Scientist: The target is a Cupin 2 conserved barrel domain-containing protein: MARMGYVIVDAKSVAAGHGPHPAASPYDRRISETLGITAFELYQVELPAHAETVTHDHTDDRNDDVYAIISGSGWVVVDDTPYPITPGQFISVDLEHRRHLRAGPDGLTFIAICAEQRT

The starting design is a 68-residue minibinder: SEEAIERAVERRLREFEQQAEQVRRYPPDGMSEEEVREFLEELEEYARELILYILENGDARGFPLPPY

Backbone model:
Amino acid sequence: MARMGYVIVDAKSVAAGHGPHPAASPYDRRISETLGITAFELYQVELPAHAETVTHDHTDDRNDDVYAIISGSGWVVVDDTPYPITPGQFISVDLEHRRHLRAGPDGLTFIAICAEQRT
Amino acid sequence: SEEAIERAVERRLREFEQQAEQVRRYPPDGMSEEEVREFLEELEEYARELILYILENGDARGFPLPPY
Repeated sequence: MARMGYVIVDAKSVAAGHGPHPAASPYDRRISETLGITAFELYQVELPAHAETVTHDHTDDRNDDVYAIISGSGWVVVDDTPYPITPGQFISVDLEHRRHLRAGPDGLTFIAICAEQRT
Repeated sequence: SEEAIERAVERRLREFEQQAEQVRRYPPDGMSEEEVREFLEELEEYARELILYILENGDARGFPLPPY
């Protein structure tokens, strides 16, 4: 069996709803797993209109997150305050602040990248 | 405070109810009707466990939460 040394995958070929939690968003495609990446997690998240991700913070796991907005529109909600977001923006939120993303009327697609902070 | 815990629980209930409605209305591509029902059962179980955890511990620290 030939060893190629690289992986190219279409996001639509990675089934949604099979993240690491039973109640992980049904719209999460865990791209990092399919790519064989272990240093960080990478999801493509495709929220339909008005859908929201689960509100949480990262004080317990100390994950650094980046949300890269790909298409659609919506809000990142930080400590219950909504901030509008559009494609091309990158967002991070400090560990102690509760956050979630909310899709606008046309939906929201973003990439979520997360890894434990270095000490 | 007990009031802050109650607000956190109410918020979680609303979020989970909204998520369930979103999945019923907009199931992900390729998810069968049976798979949707299974997901909604898992979501309800997870939501119940998280709410009970918050009620017992005062917050969600230590409970499995989304990685992002």

Where does it sit?

Colleague: Its last residue, Y68, reaches into a pocket lined by the target's strand residues D28, Y43, V45, F110 and A112. Its helices and loops meet the target's loops around H21 to Y27, E52 and D60. Every structure and outcome here is a computed prediction, untested by experiment.

Scientist: The first step is R61W, at a binder loop arginine resting on target D60. What happens?

Colleague: Predicted affinity is about the same, so the starting design remains the parent, the best design so far. Tryptophan spreads over target T59, D60 and R62, apparently without benefit.

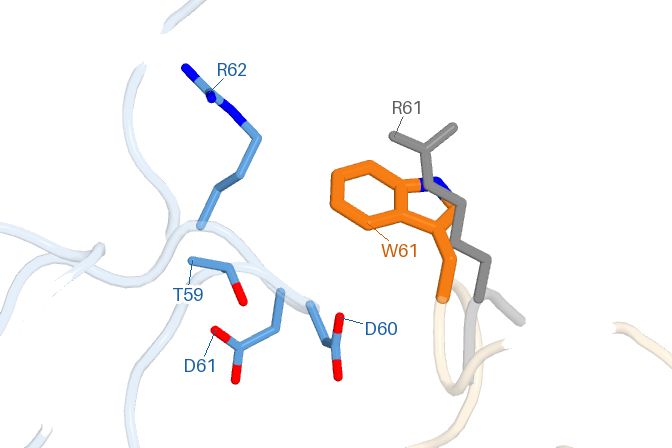
R61W near target T59, D60 and R62, with the old binder overlaid on the new pose, the old side chain gray, the new one orange and target residues blue. Here and below, any dashes link polar atoms that lie close in one sampled model; only those that persist from model to model count as bonds in the text.

Scientist: What about R11L, V23A, E42R and P66A together? R11 lies near the like-charged target R98, V23 touches target P26, E42 grazes target P22, and P66 grazes target H21 and H58.

Colleague: Computed binding holds level, and the parent stays. The binder shifts, with R42 hydrogen-bonding to the backbone of target G17 and R12 pairing with target D61. Contacts with target Y27, A23 and Y43 are lost, perhaps cancelling the gains.

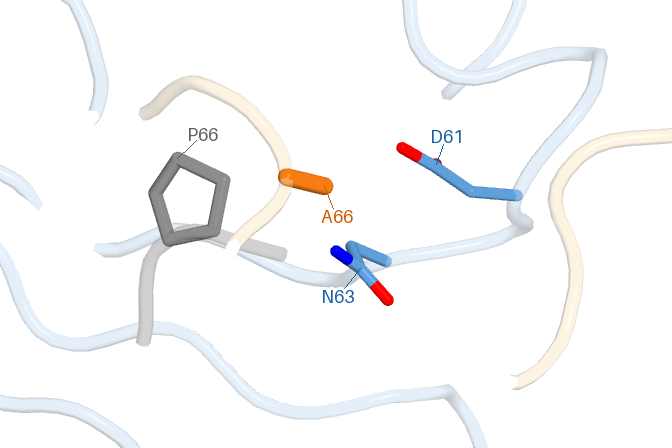
P66A near target D61 and N63, with the old binder overlaid on the new pose.

Scientist: And R11A alone, removing that first-helix charge near target R98?

Colleague: The modelled interaction hardly changes, so it isn't kept. Alanine makes no lasting contact, and the result suggests the repulsion costs little.

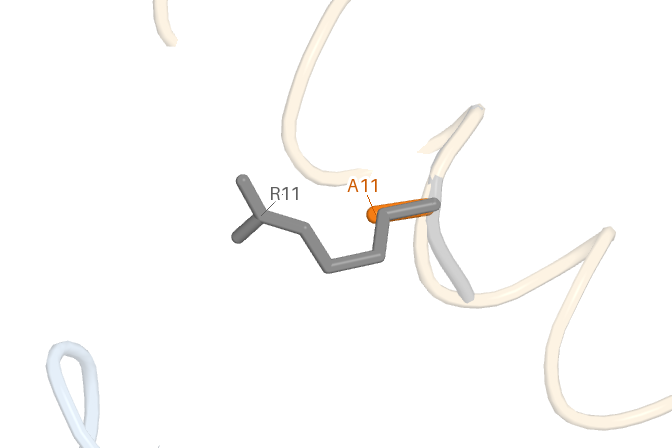
R11A, with the old binder overlaid on the new pose and no target residue close enough to draw.

Scientist: Y68K replaces the pocket tyrosine, which hydrogen-bonds to target D28. How does that fare?

Colleague: Predicted affinity is similar, and the parent stands. The pose shifts, and lysine forms a salt bridge with target D28 but lacks the contacts with target V45 and F110. Charge pairing may offset lost hydrophobic packing.

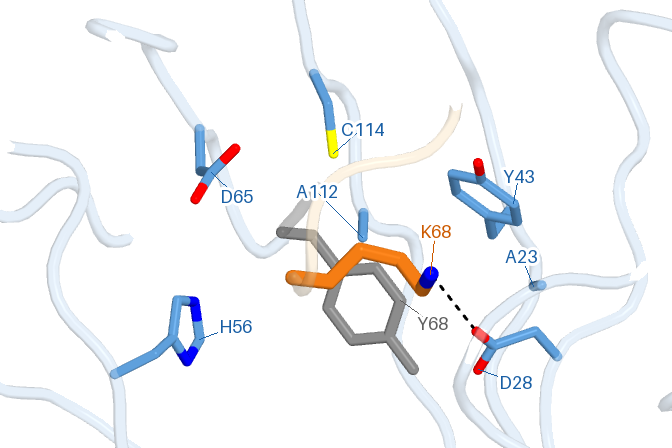
Y68K among target D28, Y43, H56 and A112.

Scientist: Next is P66F, at the tail proline that brushes target H21 and H58.

Colleague: Computed binding goes up sharply, making this the new parent. Phenylalanine lies against target V54, while binder R11 pairs with target D57 and binder Q18 hydrogen-bonds to the backbone of target T55. Covering the valine with a large hydrophobic ring may settle both the tail and the first helix.

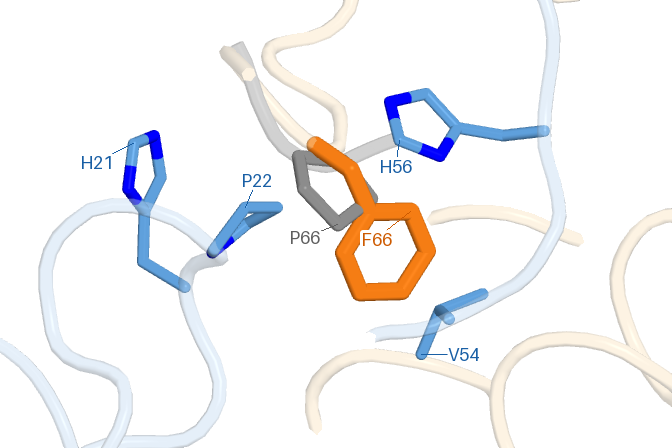
P66F near target H21, P22, V54 and H56.

Scientist: Now take E15Q, Q18R, Y26F and F66P. E15, Q18 and F66 all touch target V54, Q18 also bonds to target T55, and Y26 lies against target P48, H50 and A51.

Colleague: The modelled interaction gets much weaker, and the set is dropped. Q15 hydrogen-bonds to target T53 and T55, and R18 pairs with target E52, but F26 loses target H50 and A51. Undoing P66F probably accounts for much of the loss, although proline still reaches target V54.

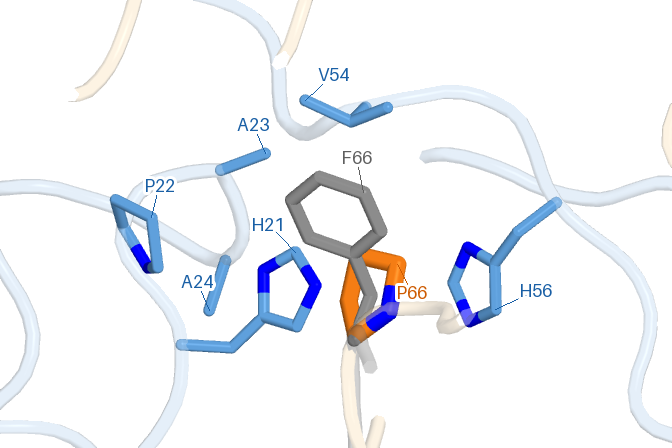
F66P near target A24, V54 and H56.

Scientist: What of L43F, at a second-helix leucine with no lasting target contact?

Colleague: It is predicted to destabilize the complex greatly, so leucine stays. The ring only skims target P22 and A23, and binder Y46 loses target H21. The extra bulk may disturb how the helix sits.

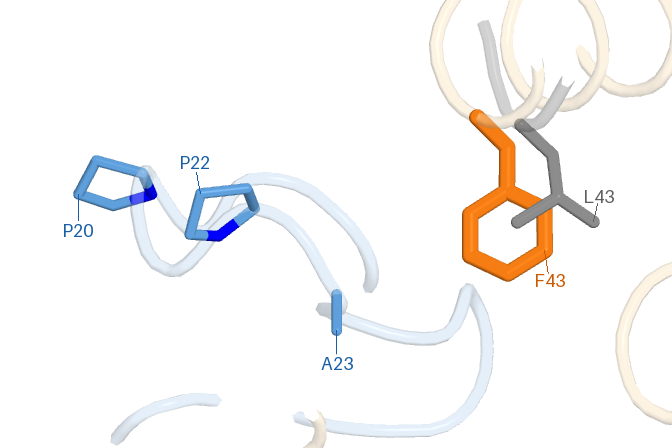
L43F near target P20, P22 and A23.

Scientist: Then Q22Y, in the first helix? The glutamine touches target A51 and E52, hydrogen-bonds to the latter's backbone, and bonds through its own backbone to target Y27.

Colleague: Predicted affinity is far lower, so glutamine stays. Tyrosine still contacts and hydrogen-bonds to target E52, but both backbone bonds disappear. The slimmer amide seems to fit between these loops better.

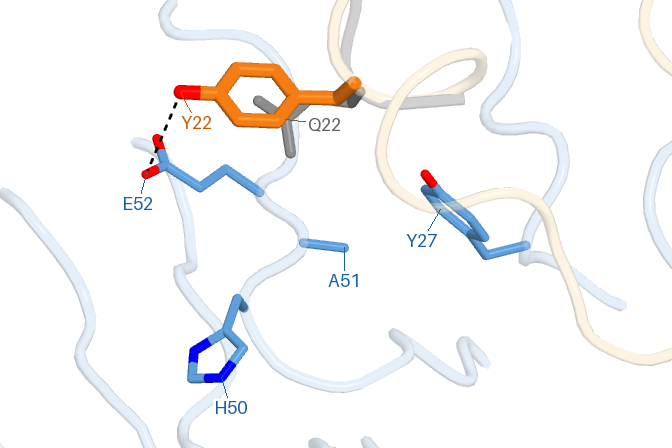
Q22Y near target Y27, H50, A51 and E52.

Scientist: E42V changes a second-helix glutamate that only grazes target H18 and G19.

Colleague: That is expected to hurt badly, and it is discarded. Valine makes no stable contact, and the first helix loses bonds to target D57 and T55. Local contacts don't explain this, though valine's low helix propensity might contribute.

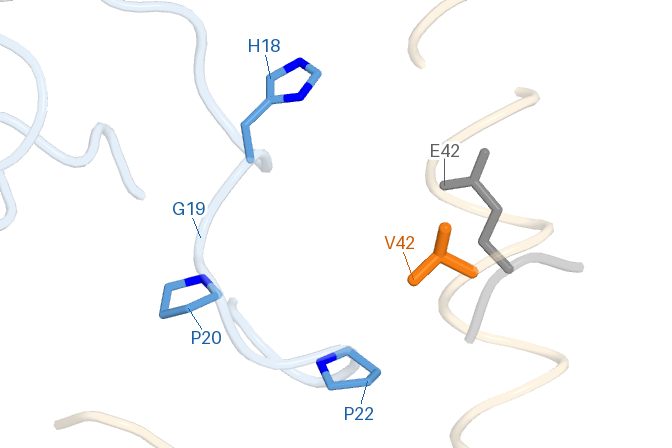
E42V near target H18, G19, P20 and P22.

Scientist: How about F66T, replacing the ring on target V54?

Colleague: Computed binding goes down, so phenylalanine remains. Threonine touches target H56 instead, and is probably too small and polar to cover the valine.

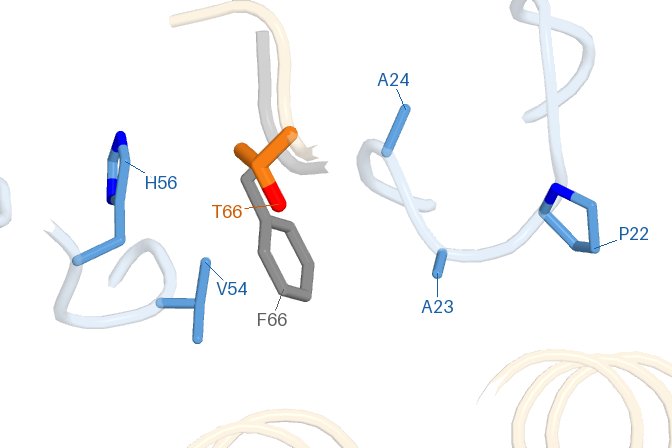
F66T near target A23, V54 and H56.

Scientist: The next step combines E6R, F39Y, I51V and Y68F. The helix residues E6 and I51 have no regular target contact, F39 rests on target P26, and Y68 fills the pocket, bonding to target D28.

Colleague: The modelled interaction gets stronger, and this becomes the parent. Y39 keeps target P26 and adds a hydrogen bond to the backbone of target A23. F68 gives up the bond to target D28 but stays in the largely hydrophobic pocket, while R6 and V51 remain off the interface. Either aromatic substitution could help, but none of the four is isolated.

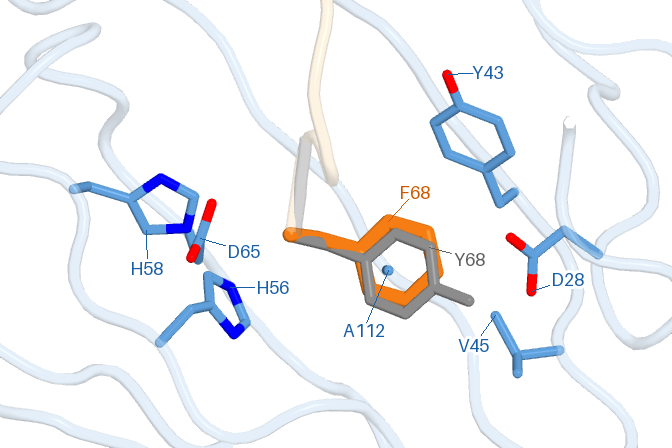
Y68F among target D28, Y43, V45 and A112.

Scientist: And R61Y, at the loop arginine on target D60?

Colleague: Predicted affinity barely moves, so the parent is unchanged. Tyrosine only brushes that aspartate. As with tryptophan, a ring seems to offer nothing extra here.

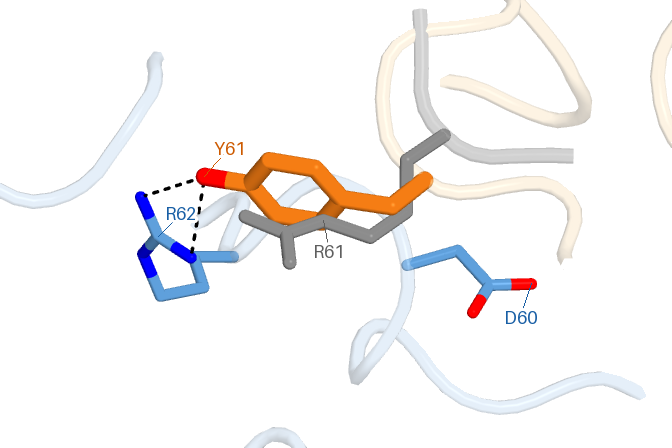
R61Y near target D60 and R62.

Scientist: What does F66P do alone in this parent, taking the ring off target V54?

Colleague: Computed binding falls steeply, and F66 is retained. Proline touches target A23 and H56, and the first helix loses bonds to target T55, D57 and D60. That fits the idea that the ring supports neighboring contacts.

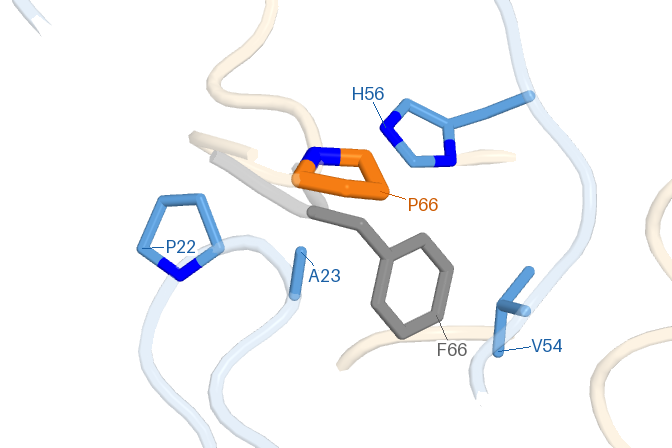
F66P near target A23, V54 and H56.

Scientist: Q18Y replaces the first-helix glutamine bonded to the backbone of target T55.

Colleague: It is expected to make little difference and isn't carried forward. Tyrosine hydrogen-bonds to target E52 and lies against target V54, plausibly an even trade.

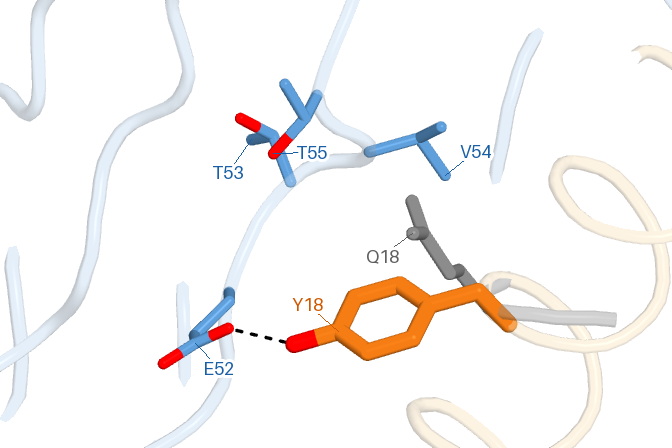
Q18Y near target E52, T53, V54 and T55.

Scientist: What about Y46D, where the second-helix ring covers target H21, P22 and A23?

Colleague: The modelled interaction is about as strong, so the parent stays. Aspartate loses target H21 but hydrogen-bonds to the backbone of target A23, which may compensate.

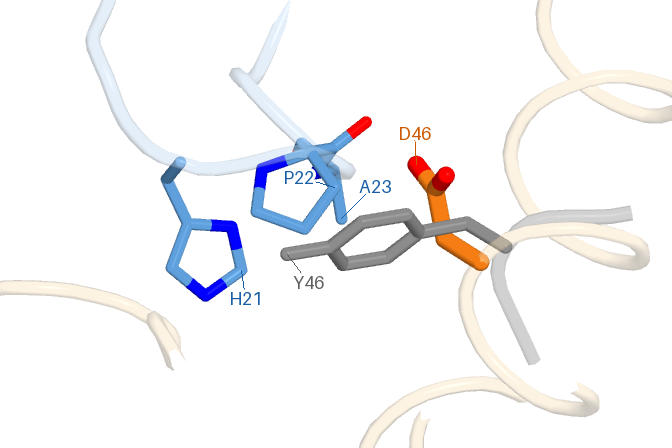
Y46D near target H21, P22 and A23.

Scientist: And Y39L? That tyrosine rests on target P26 and bonds to the backbone of target A23.

Colleague: Predicted affinity is much lower, so tyrosine stays. Leucine touches target P22 and A23 but loses the hydrogen bond, and both it and binder M31 lose target P26. An aromatic ring against that proline probably helps hold this patch together.

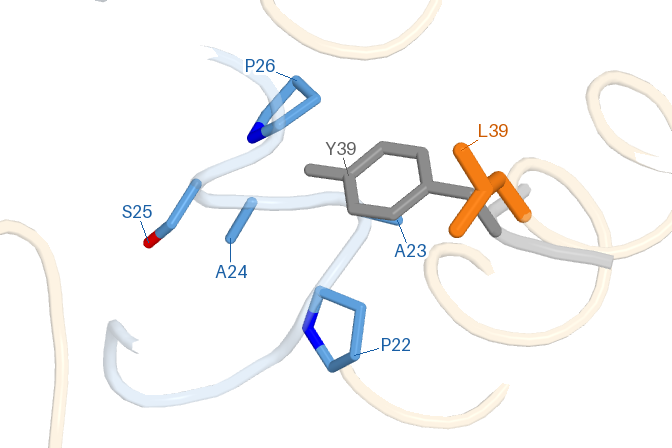
Y39L near target P22, A23 and P26.

Scientist: F68W enlarges the pocket ring, which touches target Y43, V45 and F110 while its backbone bonds to target H56 and Y67.

Colleague: It is predicted to destabilize the complex, so F68 remains. Tryptophan reaches target T53 and C114 and hydrogen-bonds to target D28, but a backbone bond switches from target H56 to H58. The larger ring may displace the tail despite its added contacts.

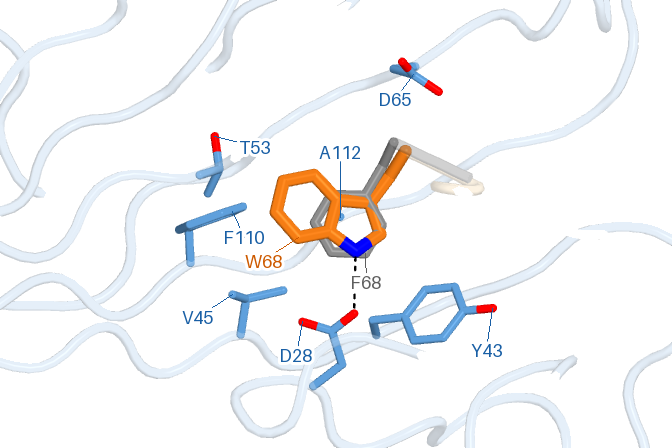
F68W among target D28, Y43, V45, T53 and F110.

Scientist: R12H changes a first-helix arginine that forms a salt bridge with target D60. What follows?

Colleague: Computed binding goes up, and the substitution is kept. Histidine scarcely reaches target D60, and binder R11 also loses its bridge to target D57. The contacts don't explain the gain, but they suggest neither bridge is essential.

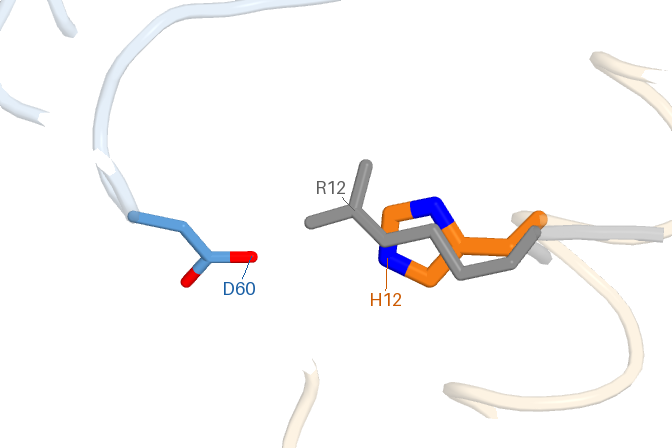
R12H near target D60.

Scientist: Which design comes out best overall?

Colleague: That last one, carrying E6R, R12H, F39Y, I51V, P66F and Y68F. Its predicted affinity is far higher than the starting design's, and its interface is modelled with confidence. Its sequence is: SEEAIRRAVERHLREFEQQAEQVRRYPPDGMSEEEVREYLEELEEYARELVLYILENGDARGFPLFPF

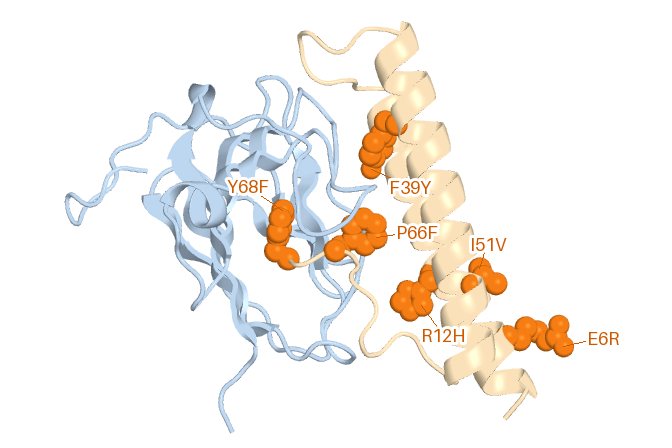
The final complex, with the target pale blue, the binder pale orange and side chains that differ from the start as orange spheres.

Scientist: So what does this target want from a binder?

Colleague: The predictions most clearly favor phenylalanine at binder position 66, against target V54. They also favor an aromatic ring at 39 on target P26, with tyrosine adding a bond to the target's backbone, and glutamine at 22 linking target Y27 and E52. Phenylalanine at 68 suits the pocket, though tyrosine and lysine fare about equally there in the starting design.

Binder positions 11, 18, 46 and 61 tolerate the single substitutions tried, and histidine is favored over arginine at 12. The predictions argue against proline or threonine at 66, leucine at 39, tyrosine at 22 and tryptophan at 68. They also disfavor valine at 42 and phenylalanine at 43, even though those positions hardly meet the target.